# Mutating a minibinder against ribonuclease VapC

The target is the bacterial ribonuclease VapC.

Target sequence: MLIDTDVLIWHLRGNARAEGVIERGATKAISVVTYMEIAQGLRNKEEARRWQSLLANFDISVLQIEERVSSKAMFWMDEFALSHGLEIPDALIAATAETHGLVLLTGNSSDYRFLPGLTIKPFKP

Starting binder sequence: SARRARRQVWIFLLFRAESLSPELLRILEDFASDGDASLDDLYRQLAELSDDPSVEEVIEAIER

The two are predicted to dock like this:
Amino acid sequence: MLIDTDVLIWHLRGNARAEGVIERGATKAISVVTYMEIAQGLRNKEEARRWQSLLANFDISVLQIEERVSSKAMFWMDEFALSHGLEIPDALIAATAETHGLVLLTGNSSDYRFLPGLTIKPFKP
Amino acid sequence: SARRARRQVWIFLLFRAESLSPELLRILEDFASDGDASLDDLYRQLAELSDDPSVEEVIEAIER
Repeated sequence: MLIDTDVLIWHLRGNARAEGVIERGATKAISVVTYMEIAQGLRNKEEARRWQSLLANFDISVLQIEERVSSKAMFWMDEFALSHGLEIPDALIAATAETHGLVLLTGNSSDYRFLPGLTIKPFKP
Repeated sequence: SARRARRQVWIFLLFRAESLSPELLRILEDFASDGDASLDDLYRQLAELSDDPSVEEVIEAIER
């Protein structure tokens, strides 16, 4: 599964439902977009250290934006930005999931469900 | 946008949720979990908690 930002935050905060769903999954992966968004929102070096510790402690791998990912995201922006308000971070996260054949675990399925070929697992905390 | 604000609220909560009043935490989690929630409604609810020092911090995080 590729874990969307919201579900990742639930998991790191100790939510039992997020832990249960993620532990049943084969892998704990996030997009580098999720990684960078969290890094940009940190207040100070102490939070940066805590963030790195959480990644290590929860064994979370970060998937990079390879050419296939950027090409898929670009195609989806052309098709859906004007009609559905698709934003760049979501396009890249969804394209990471689709190109790796991963199910996207998200609490915001309405942001993604119009994307063809994407498999979504809804999360409710 | 509201979508971008939802994401900023999730990131804000990562290390700050435990320091928030139960009412502020509920308001933020409800906003961030609801794909139809409006940013204007969030600001109205935050204004009702204007004596909570964390309200200013969350507004800064959203507007960053």

Nothing here has been assayed: all structures and all effects on binding are a model's predictions.

## Step 1: L to D at position 25

Predicted affinity decreases sharply relative to the starting binder, our first reference. Binder L25 only grazes target R13, and the mutant has no reliable placement on the target. So faint a contact explains little; the leucine may instead support the binder's fold.

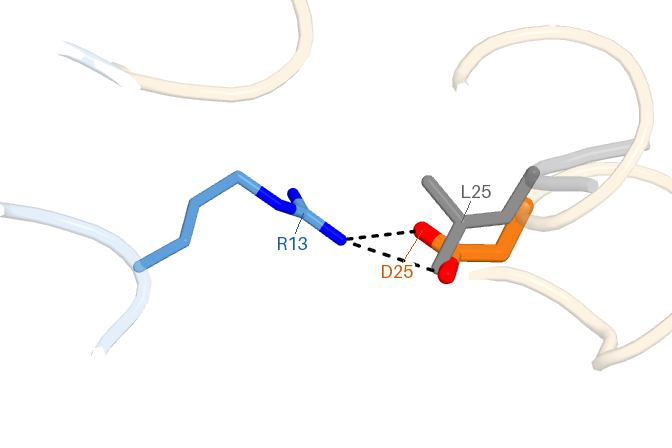
L to D at position 25 near target R13, with the old side chain gray, the new one orange and target residues blue. The close-ups each come from a single predicted structure, whose polar contacts are dashed; a bond that most other predictions lack is treated as absent in the text.

## Step 2: R to K at position 3

Predicted affinity holds steady, and the reference stays. Binder R3 forms salt bridges with target D90 and D111, whereas lysine gives these up and hydrogen-bonds to the target's G85 backbone. Binder R7 also pairs with D90, which may cushion the loss.

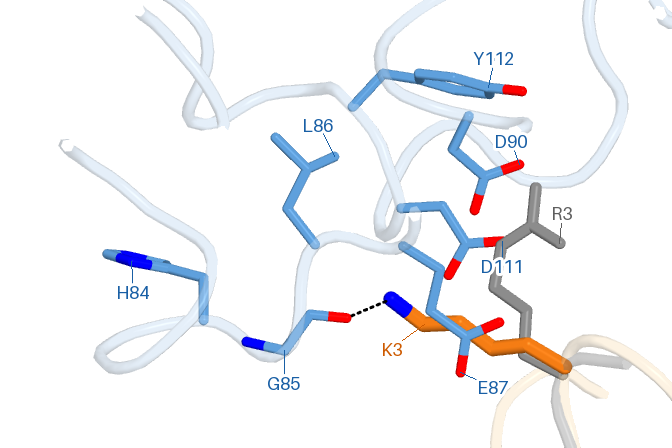
R to K at position 3, with target G85, E87, D90 and D111.

## Step 3: L to I at position 14

This mutation brings a large decrease in predicted affinity. Binder L14, in the first helix, rests against target I9 and L12; with isoleucine, the complex cannot be modelled confidently. Both residues are hydrophobic, so branching nearer the backbone probably spoils the fit.

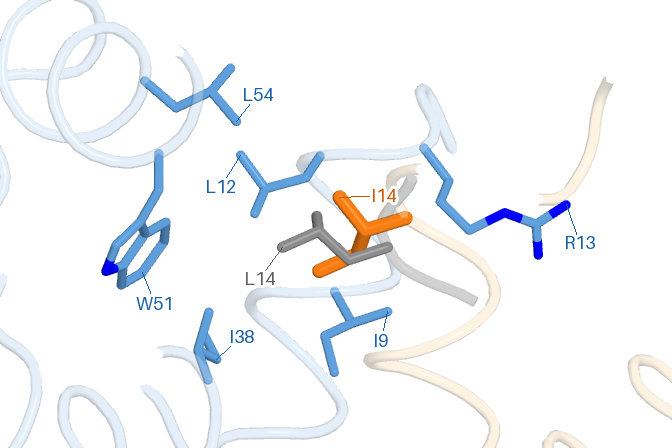
L to I at position 14, with target I9, L12 and L54.

## Step 4: R to I at position 7

Predicted affinity increases, and this mutant becomes the reference. Binder R7 hydrogen-bonds to target T5 and forms salt bridges with E37 and D90. Isoleucine simply lies against E37, while binder R3 picks up the E37 salt bridge and contacts target P89. Although binder R3 and R6 both lose target D111, a nonpolar residue beside a single arginine seems to suit this acidic patch better than crowded positive charges.

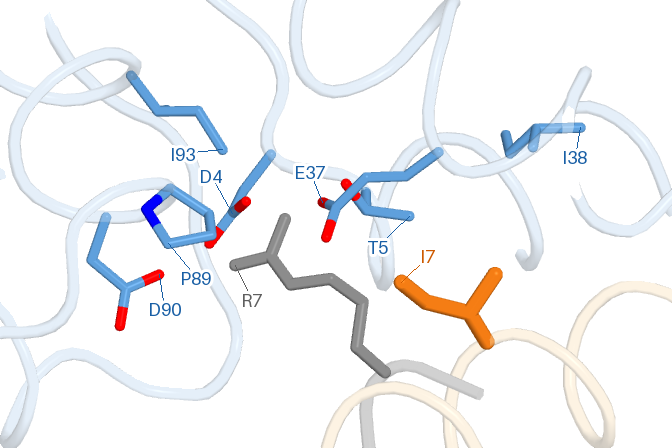
R to I at position 7, with target T5, E37, P89 and D90.

## Step 5: F to Y at position 15

Predicted affinity decreases steeply. Binder F15 nestles among target L42, E47, R50, W51 and L54. Tyrosine hydrogen-bonds to the E47 backbone but loses L42, W51 and L54, suggesting that its hydroxyl pulls the ring away from its hydrophobic partners.

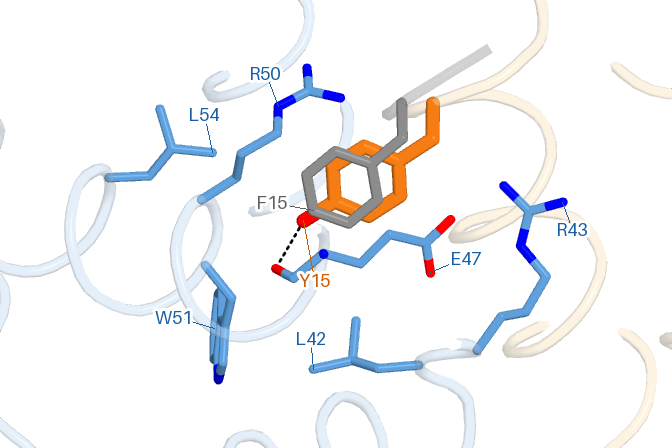
F to Y at position 15, with target L42, E47, R50, W51 and L54.

## Step 6: I to L at position 11 and L to F at position 13

Together these cause a large decrease in predicted affinity. Binder I11 touches target I38 and G41, but leucine keeps only G41. Position 13 still meets target R13, while binder E29 loses both R13 and target W10. Either mutation could be responsible.

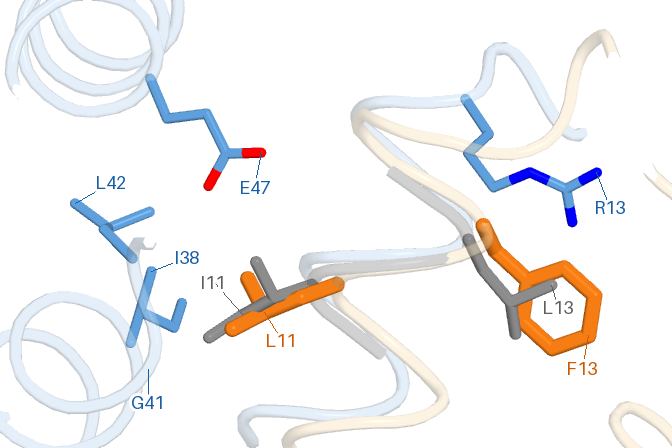
I to L at position 11 and L to F at position 13, with target R13, I38 and G41.

## Step 7: I to V at position 11

Predicted affinity is essentially unchanged, so the reference keeps isoleucine. Valine preserves the contacts with target I38 and G41 and adds L42. It branches near the backbone as isoleucine does, which may be why it fits.

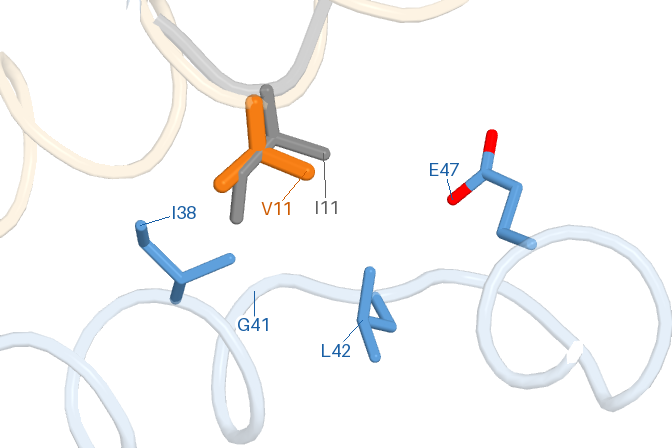
I to V at position 11, with target I38, G41 and L42.

## Step 8: R to N at position 16 and R to H at position 64

Predicted affinity increases, and both mutations enter the reference. Binder R16 puts a positive charge near target R43, whereas neutral asparagine just brushes it. At the binder's C-terminus, histidine keeps R64's contact with R43 and adds target G41, and binder A61 now reaches R43 too. Reduced repulsion is a plausible cause, but neither mutation is tested alone.

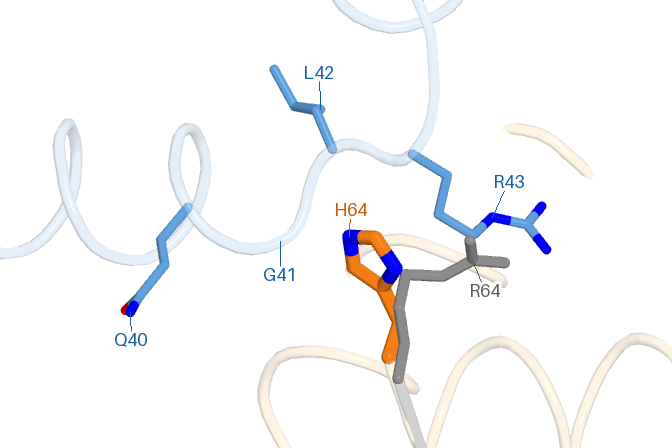
R to H at position 64, with target G41 and R43.

## Step 9: R to L at position 3

A large decrease in predicted affinity follows. Binder R3 now pairs with target E37 and D90 and leans on P89. Leucine cannot form salt bridges, which probably explains why the model finds no dependable binding arrangement.

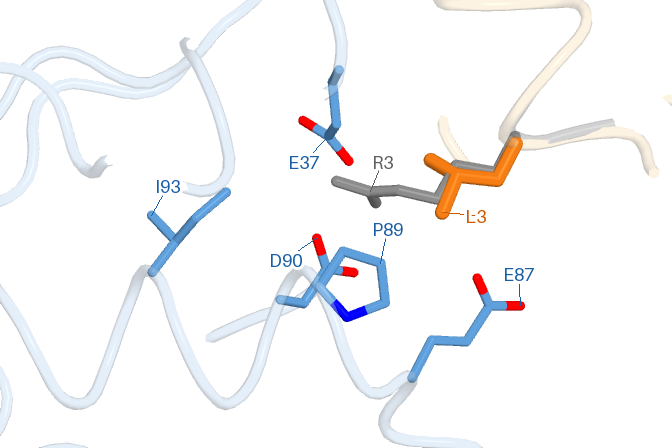
R to L at position 3, with target E37, P89 and D90.

## Step 10: R to I at position 3 and I to T at position 11

Predicted affinity decreases greatly, and the binder's placement is uncertain. Isoleucine removes the charge facing target E37 and D90, while threonine brings a hydroxyl to the nonpolar contact with target I38. Step 9 suggests that losing the arginine could suffice, so threonine's effect remains unknown.

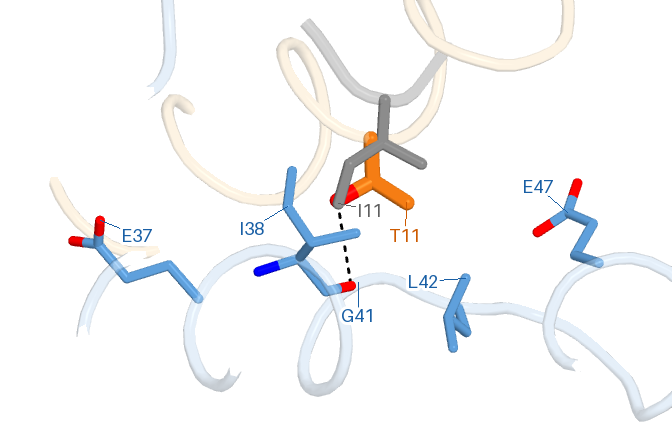
I to T at position 11, with target I38 and G41.

## Step 11: R to N at position 4

Here predicted affinity decreases. Binder R4 lies along target Q40, but asparagine makes no lasting contact, probably because it is too short. The backbone hydrogen bond from binder G35 to target N108 also disappears.

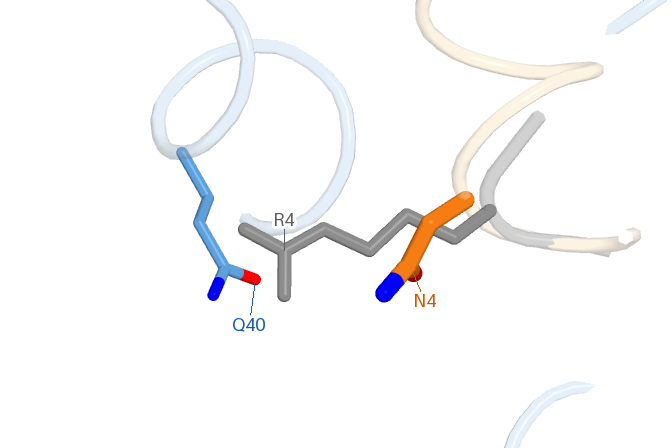
R to N at position 4, with target Q40.

## Step 12: F to V at position 12

Predicted affinity stays about level, and the mutation is not kept. Both side chains only skim target R43, so this position appears peripheral. Elsewhere, changes may offset each other: binder I11 gains target L42 and binder F15 gains target L54, while binder E57 loses its salt bridge to R43.

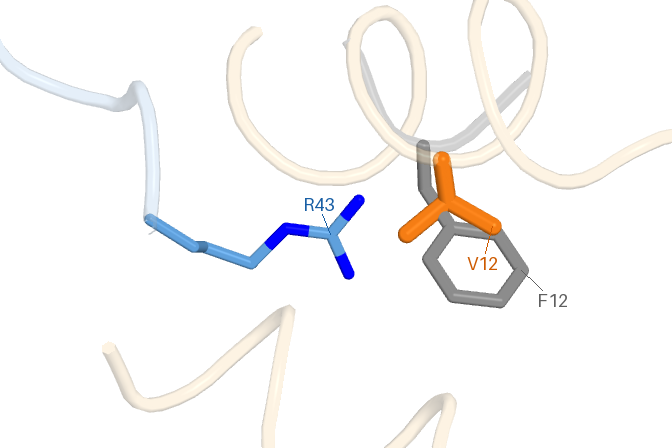
F to V at position 12, with target R43.

## Step 13: I to Q at position 7

With glutamine, predicted affinity decreases. A hydrogen bond to target E37 replaces isoleucine's packing, and binder G35 loses target N108. As in step 4, nonpolar contact seems worth more here than a polar bond, which must compete with water.

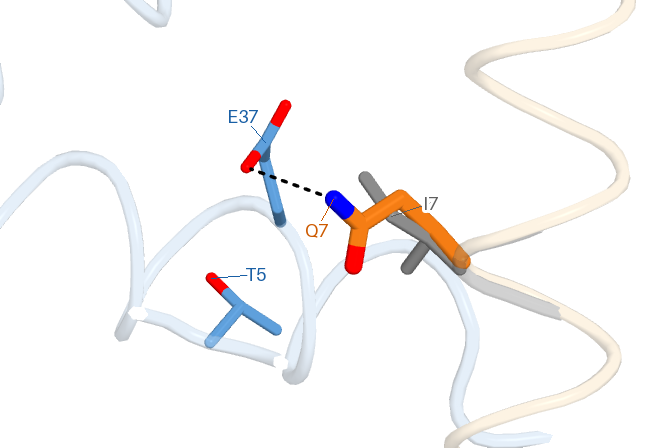
I to Q at position 7, with target T5 and E37.

## Step 14: R to K at position 3

On the current reference, this mutation decreases predicted affinity. Lysine keeps target D90 but trades E37 for E87 and loses P89. The same mutation is neutral in step 2, where binder R7 pairs with E37. Without R7, arginine's broad charged group is probably needed to span E37 and D90.

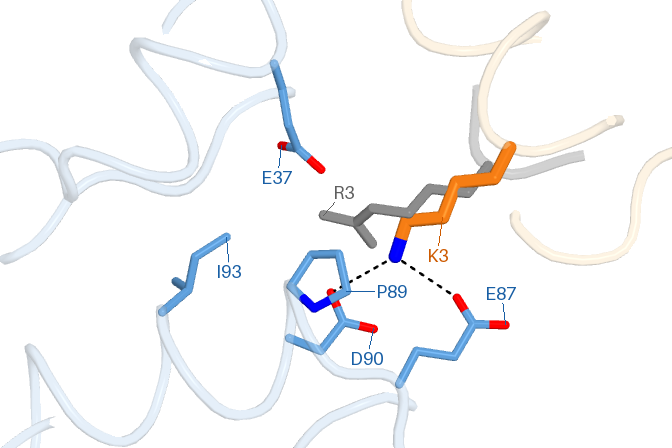
R to K at position 3, with target E37, E87, P89 and D90.

## Step 15: R to N at position 3

Predicted affinity decreases substantially. Asparagine hydrogen-bonds to target E87 but gives up E37, D90 and P89. Polarity without charge or reach appears insufficient.

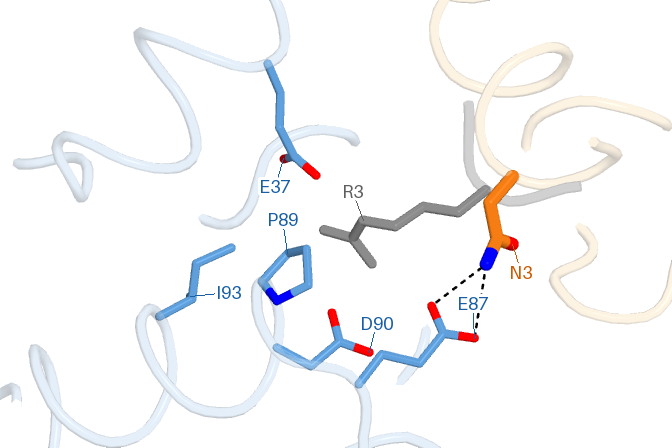
R to N at position 3, with target E37, E87, P89 and D90.

## Step 16: E to M at position 29

The outcome is a large decrease in predicted affinity. Binder E29, on the second helix, touches target W10 and forms a salt bridge with target R13. Methionine keeps only the W10 contact. Binder W10 and L13 also lose contacts with these target residues, so the salt bridge may steady the whole patch.

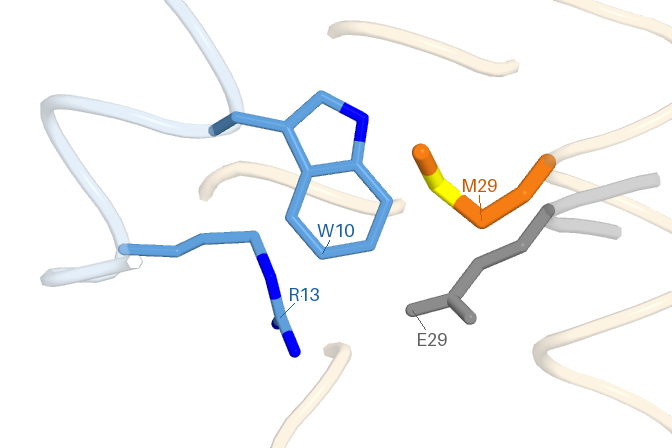
E to M at position 29, with target W10 and R13.

## Step 17: E to Q at position 29

Predicted affinity decreases, though less than with methionine. Glutamine stays against target W10 and hydrogen-bonds to target R13. The order of glutamate, glutamine, then methionine suggests that a hydrogen bond only partly replaces the charge pair.

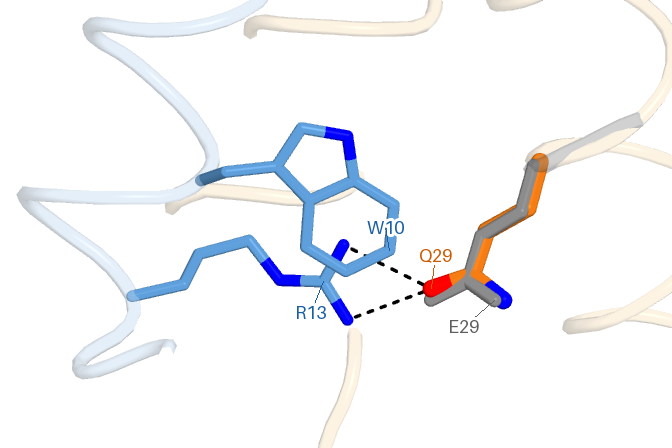
E to Q at position 29, with target W10 and R13.

## Step 18: F to N at position 15 and L to I at position 25

This pair decreases predicted affinity severely, leaving no trustworthy model of the complex. Asparagine removes the ring that sits against target L42 and W51, while binder L25 has only a glancing contact with target R13 to lose. Both positions are sensitive in earlier steps, so either mutation may contribute.

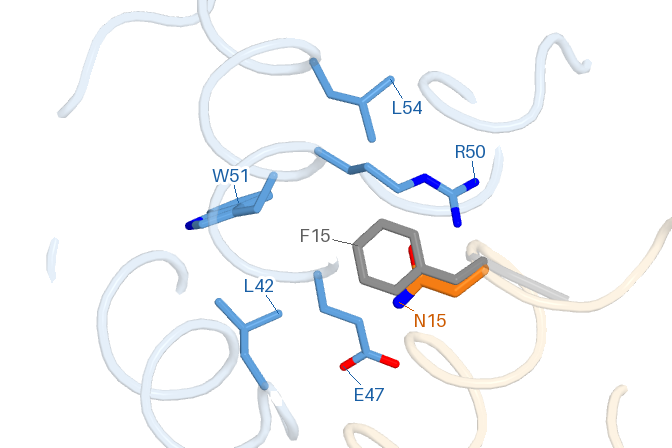
F to N at position 15, with the variant overlaid on the reference's pose beside target L42, E47, R50 and W51.

## Step 19: I to N at position 7 and L to A at position 14

Predicted affinity decreases by a wide margin. Asparagine hydrogen-bonds to target E37 in place of isoleucine's packing. Alanine keeps target L12 but loses I9 and L54, and binder F15 loses target W51. Both mutations remove nonpolar surface, and their effects cannot be separated.

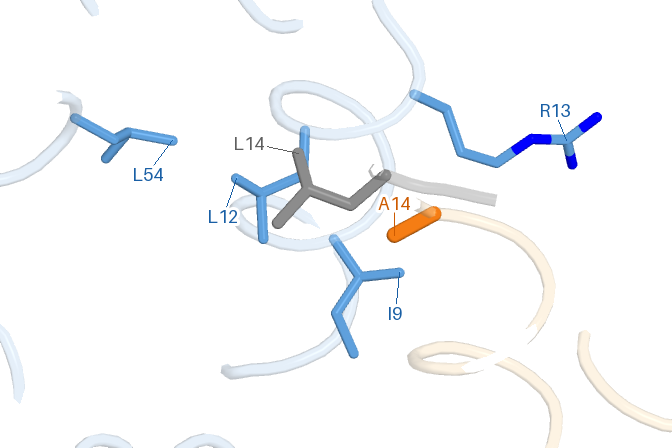
L to A at position 14, with target I9, L12 and L54.

## The resulting design

The best design is the reference from step 8, carrying R to I at position 7, R to N at position 16 and R to H at position 64. Its interface is modelled confidently, and its predicted affinity is far above that of the starting binder.

Final binder sequence: SARRARIQVWIFLLFNAESLSPELLRILEDFASDGDASLDDLYRQLAELSDDPSVEEVIEAIEH

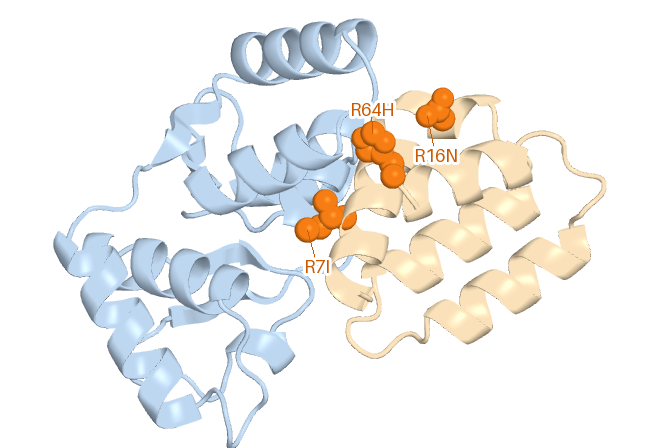
The final complex, with the target pale blue, the binder pale orange and side chains that differ from the start as orange spheres.

## What VapC wants from a binder

The predictions favor a hydrophobic face on the binder's first helix: isoleucine at position 7 against target E37, isoleucine or valine at 11 against target I38 and G41, leucine at 14 against target I9, L12 and L54, and phenylalanine at 15 against target L42 and W51. Binder W10 also contacts the target but is never varied.

Around this face, they favor arginine at position 3 for target E37 and D90, arginine at 4 along target Q40, and glutamate at 29 for target R13. Near target R43, asparagine at 16 and histidine at 64 are jointly preferred to arginines, while position 12 tolerates valine.

The predictions argue against neutralizing position 3 or 29, putting polar groups at 7 or 15, changing the branching at 14, and placing aspartate at 25, even though that position scarcely meets the target.